Q: What are the two sequences?

A: The target is a DUF1653 domain-containing protein: MEEIQLGIYRHYKGKEYEVLGVAHHSETLEELVVYRALYKSDDFGENALWVRPLTMFNESVQVEGKAVPRFQFISKR

The starting binder is an antibody Fv: VH: EVKLLESGGGLVQPGGSLKLSCAASGFTIEDSIMNWVRQAPGKGLEWIGEITPVGGKKNYTPSLKDKFIISRDNAKNTLYLQMIKVRSEDTALYYCVRTLDEQISGLSWGQGTLVTVSA VL: QAVVTQESALTTSPGETVTLTCRSSTGAVTMSNGANWVQEKPDHLFTGLIGGTSYRLPGVPARFSGSLIGDKAALTITGAQTEDEAIYFCALRYGVHLVFGGGTKLTVL

Q: Where does it sit on the target?

A: Heavy CDR3 lies against the aromatics Y17, Y35, F44 and W50, beside acidic D42 and D43. Heavy CDR1 and CDR2 meet K13, G14 and K15, while the light chain reaches Y12, M56 and E59. All structures and binding outcomes here are computed, not measured. H: and L: mark the binder's heavy and light chains, each numbered sequentially; target residues have no prefix.

Q: What happens with H:V54I and H:D101H?

A: The mutant ranks worse than its parent, the best design so far. In CDR2, isoleucine loses valine's packing on G14 and K15. In CDR3, aspartate hydrogen-bonds to Y39 and S41; histidine keeps Y39 and adds packing on W50, but loses S41. Either edit could be responsible.

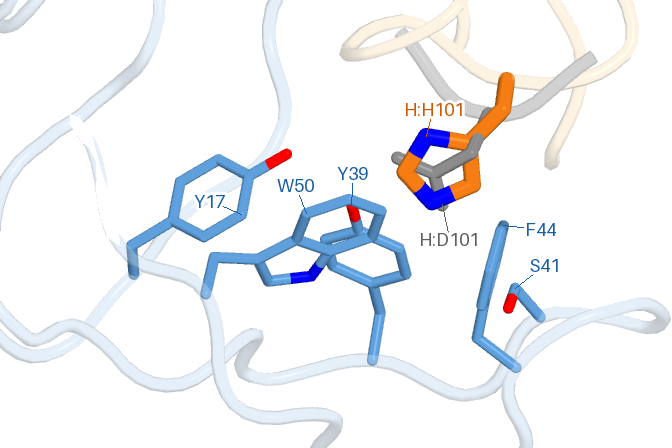
H:D101H near Y39, S41 and W50, with the old side chain gray, the new one orange and target residues blue. The close-ups each come from a single predicted structure, whose polar contacts are dashed; the text follows the consensus of the predictions, so the two can differ.

Q: What about H:I33T, H:D101Y, H:E102N and L:R93Y?

A: Computed binding goes down. Tyrosine at H:101 packs on D43 and F44 without aspartate's hydrogen bonds, and asparagine at H:102 loses glutamate's bonds to H11 and Y17. The CDR1 threonine and light CDR3 tyrosine only graze K13. The lost polar contacts may outweigh removing a positive charge near that lysine.

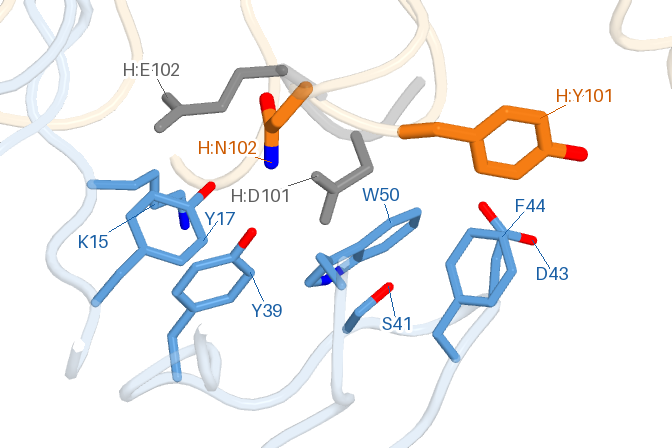
H:E102N and H:D101Y with K15, Y17, Y39 and F44.

Q: And H:I33V with H:D101H?

A: This mutant is less likely to bind, by the model. The shorter valine hardly reaches K13, where isoleucine packs, and histidine again loses S41. The H:R98 salt bridge to D42 also goes.

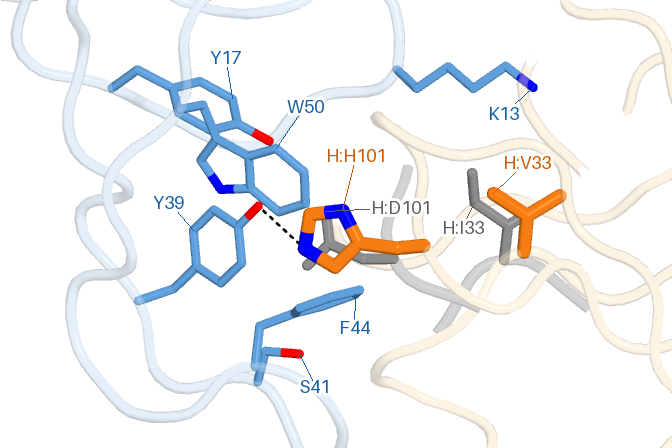
H:D101H and H:I33V with K13, Y39 and S41.

Q: How do H:D31H and H:D101W fare?

A: Predicted binding is weaker. Histidine in CDR1 loses the backbone hydrogen bond to K15. Tryptophan packs on Y17 and W50 instead of bonding to Y39 and S41, and H:Q103 loses its bond to R52. The bulky ring may disturb its loop neighbours.

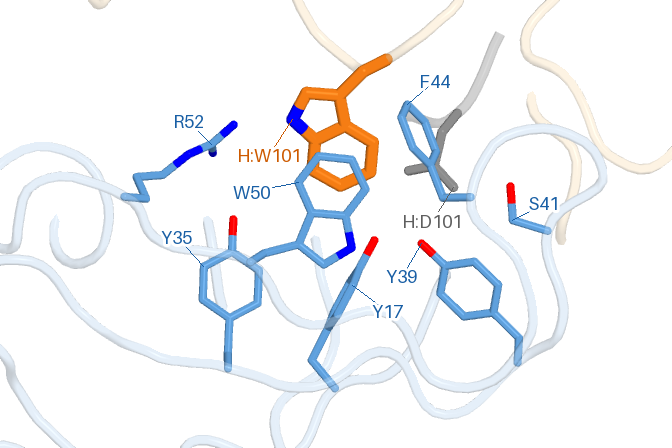
H:D101W among Y17, Y39, S41 and W50.

Q: What do H:T52W and L:G34Y do?

A: Computed binding goes up, and this mutant becomes the parent. In heavy CDR2, threonine only brushes K13, whereas tryptophan packs on Y12 and K13. In light CDR1, glycine has no lasting contact, whereas tyrosine hydrogen-bonds to R52 and packs on M56. Both rings plausibly fill unused space, though their shares cannot be separated.

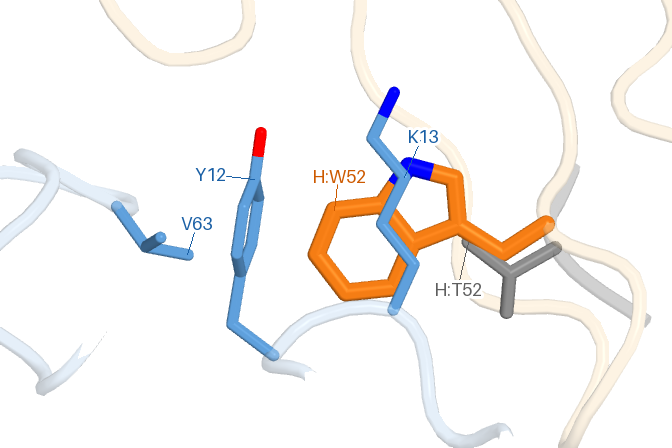
H:T52W beside Y12, K13 and V63.

Q: What about H:D31E, H:W52Y, L:S32F and L:Y55H?

A: The mutant ranks far worse. The heavy-chain edits preserve their contacts. In light CDR1, phenylalanine replaces serine's hydrogen bond to E59 with packing on M56 and E59; in light CDR2, histidine loses tyrosine's contact with F44. The light-chain losses are the likelier explanation.

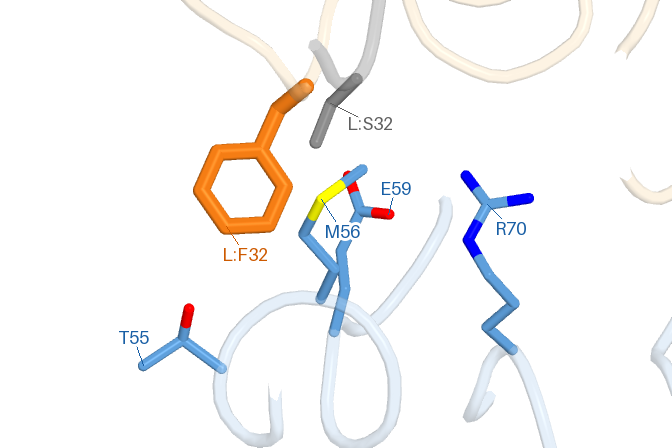
L:S32F beside M56, E59 and R70.

Q: And H:F27E with H:V54P?

A: Predicted binding is much weaker. The CDR1 phenylalanine packs on D42, while glutamate brings a negative charge to that acid, probably repelling it. Proline loses G14, and nearby the H:E50 salt bridge to K13 and H:P53 packing on K15 disappear, suggesting that CDR2 shifts.

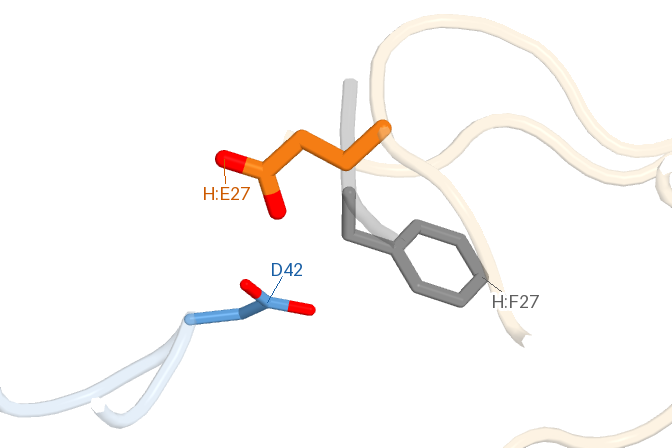
H:F27E beside D42.

Q: What comes of H:D31E, H:D101E, H:E102D and L:S32T?

A: Computed binding drops sharply, although every edit is conservative. The new glutamates keep their hydrogen bonds. But the shorter aspartate at H:102 loses those to H11 and Y17, and threonine packs on M56 instead of bonding to E59. Reach and geometry seem to matter even when charge is preserved.

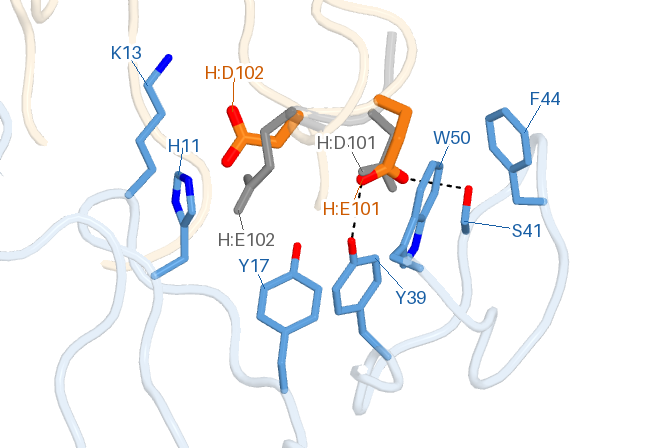
H:D101E and H:E102D with H11, Y17, Y39 and S41.

Q: How about H:V54Q and H:E102F?

A: By the model, this mutant is far less likely to bind. Glutamine loses valine's contact with G14. Phenylalanine packs on H11, K13 and K15 but cannot make glutamate's hydrogen bonds, and it removes an acid from a lysine-rich patch.

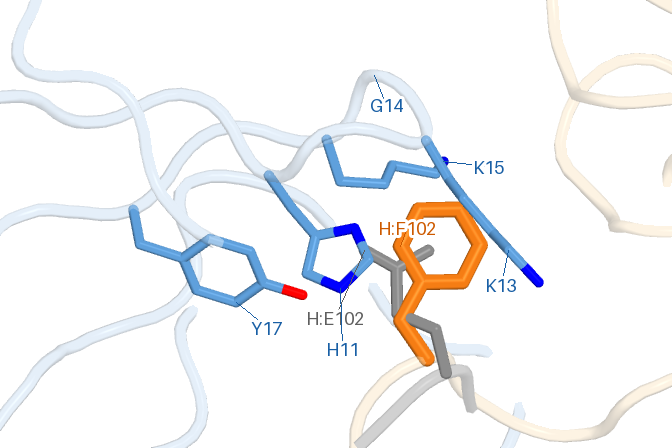
H:E102F with H11, K13, K15 and Y17.

Q: What happens with H:L100S and L:S32D?

A: The pair ranks much worse. Serine in heavy CDR3 gives up most of leucine's packing on D43. Aspartate gains a salt bridge to R70 but sets a negative charge beside E59, in place of a hydrogen bond. L:Y34 also loses M56, so the bridge may come at too high a price.

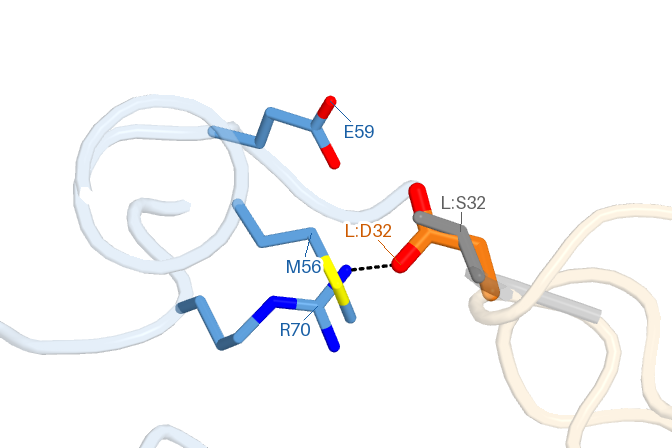
L:S32D with M56, E59 and R70.

Q: And H:K58P with L:R93L?

A: Predicted binding is stronger, and both edits carry forward. Leucine only skims Y12, but it removes the arginine's positive charge near K13, which plausibly relieves repulsion. L:V96 now packs on Y12 rather than V63. Neither residue at H:58, in CDR2, holds a contact, so any effect there is probably indirect.

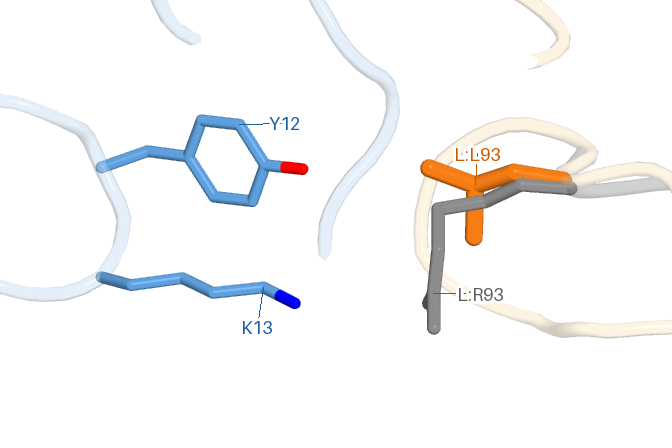
L:R93L near Y12 and K13.

Q: What do H:V54I and H:Q103E do?

A: Computed binding goes down. Glutamate in CDR3 keeps glutamine's bonds to Y17 and Y35 and turns the R52 hydrogen bond into a salt bridge, though a charge among aromatics may be costly. Isoleucine again loses G14 and K15, and the H:K57 bridge to E64 goes, so the cause could lie in CDR2.

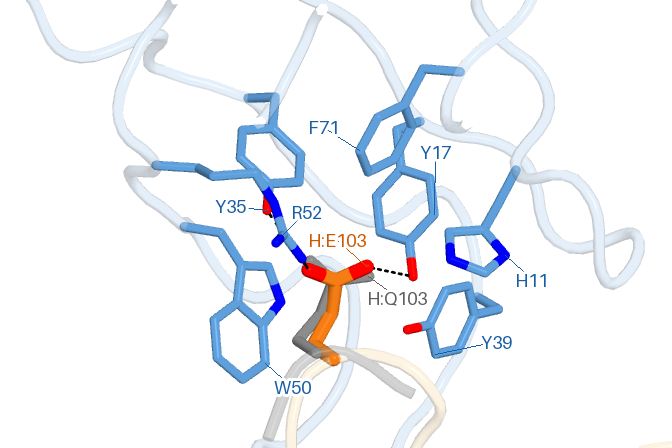
H:Q103E among Y17, Y35, W50 and R52.

Q: What about H:D31I and H:D101L?

A: Predicted binding is far weaker. Isoleucine keeps the backbone bond to K15 and removes a like charge near D42. Leucine packs on F44 and W50 but cannot bond to Y39, and H:Q103 loses its bonds to Y17 and Y35. The aspartate may help position this whole stretch of CDR3.

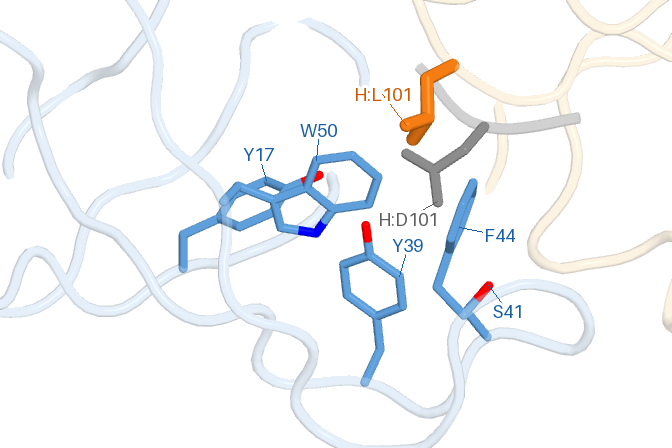
H:D101L with Y17, Y39, F44 and W50.

Q: How do H:I33V, H:S105D, L:M31A and L:G95D fare?

A: The mutant ranks better and becomes the parent. In light CDR3, aspartate turns glycine's glancing contact into packing on V61 and Q62 and a hydrogen bond to the Q62 backbone. The heavy CDR3 aspartate lies near K13, a plausible charge match, though it scarcely touches. Valine loosens contact with K13, while alanine in light CDR1 still packs on M56.

Elsewhere, H:D101 bonds to S41 and D43, and H:W52 reaches V63. H:E102 loses its bonds to H11 and Y17, so these appear dispensable here. No single edit can be credited.

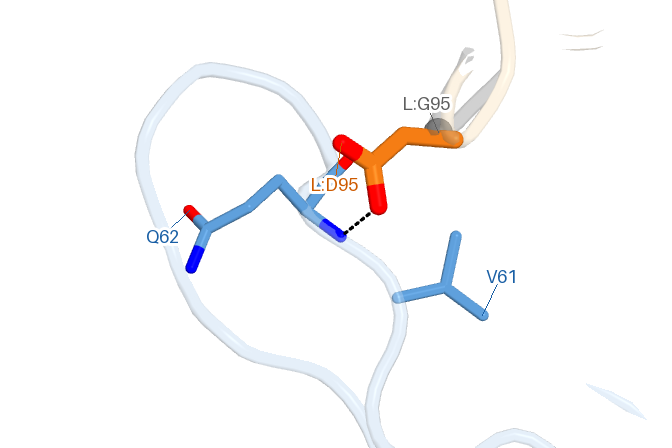
L:G95D beside V61 and Q62.

Q: And H:D31P with L:S32F?

A: This mutant is less likely to bind, by the model. Proline retains the backbone bond to K15, but phenylalanine again swaps the E59 hydrogen bond for packing. H:D101 also loses its bonds to S41 and D43.

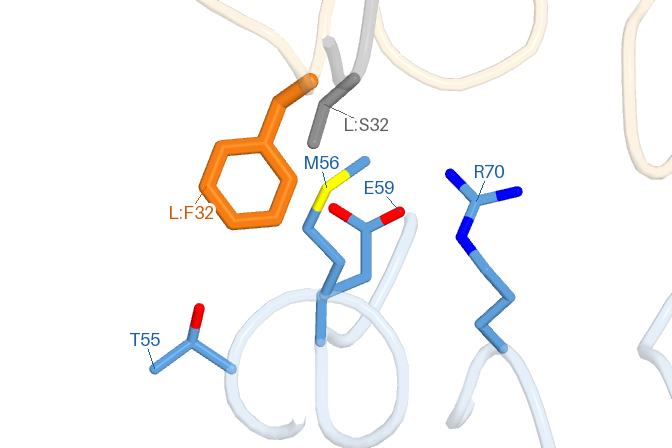
L:S32F with M56, E59 and R70.

Q: What comes of H:V33F, H:V54I, L:Y34K and L:L93H?

A: Computed binding falls steeply. Phenylalanine gains packing on K13 and K15, but isoleucine loses G14 and K15. Lysine forfeits tyrosine's contacts with R52 and M56 and places a positive charge near K13, a likely penalty. Histidine merely grazes K13.

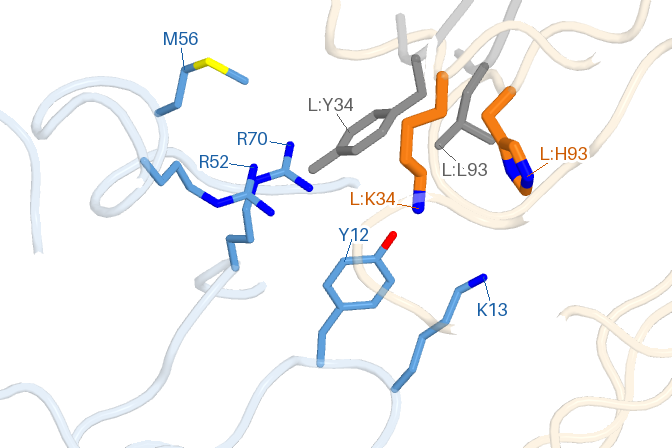
L:Y34K and L:L93H with K13, R52 and M56.

Q: What about H:D101Y with L:Y34K?

A: It ranks far worse. Tyrosine packs on D43 and F44 but loses the hydrogen bonds to Y39, S41 and D43. Lysine now sits near R52, putting like charges where there was a hydrogen bond. The H:E50 bridge to K13 goes too.

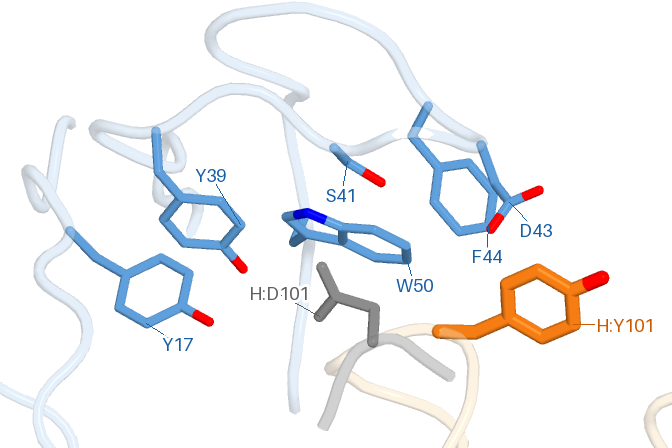
H:D101Y with Y39, S41, D43 and F44.

Q: Which design is best overall?

A: The one combining H:I33V, H:T52W, H:K58P, H:S105D, L:M31A, L:G34Y, L:R93L and L:G95D. It ranks far better than the start, with a confidently predicted interface: VH: EVKLLESGGGLVQPGGSLKLSCAASGFTIEDSVMNWVRQAPGKGLEWIGEIWPVGGKPNYTPSLKDKFIISRDNAKNTLYLQMIKVRSEDTALYYCVRTLDEQIDGLSWGQGTLVTVSA VL: QAVVTQESALTTSPGETVTLTCRSSTGAVTASNYANWVQEKPDHLFTGLIGGTSYRLPGVPARFSGSLIGDKAALTITGAQTEDEAIYFCALLYDVHLVFGGGTKLTVL

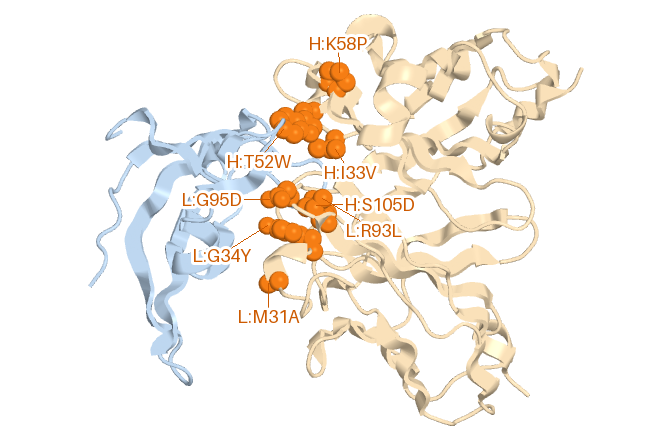
The whole final complex, target pale blue and binder pale orange, with side chains that differ from the start as orange spheres.

Q: What does this target want from a binder?

A: The predictions favor a polar core in heavy CDR3: aspartate at H:101 for Y39 and S41, and glutamine at H:103 for Y17, Y35 and R52, with H:L100 and H:I104 packing alongside. Around K13 and K15 they favor acids, with H:E50 and H:E102 forming salt bridges in the best design.

Around that core, they favor tryptophan at H:52 against Y12 and K13, tyrosine at L:34 against R52 and M56, and aspartate at L:95 for the Q62 backbone. Valine at H:54 and serine at L:32 seem closely fitted, since every replacement loses the contact with G14 or the hydrogen bond to E59.

Because edits come in groups, each preference is an inference. The predictions argue against adding positive charge near K13 or R52, adding acids beside D42 or E59, and trading the hydrogen bonds of H:D101 or L:S32 for bulk.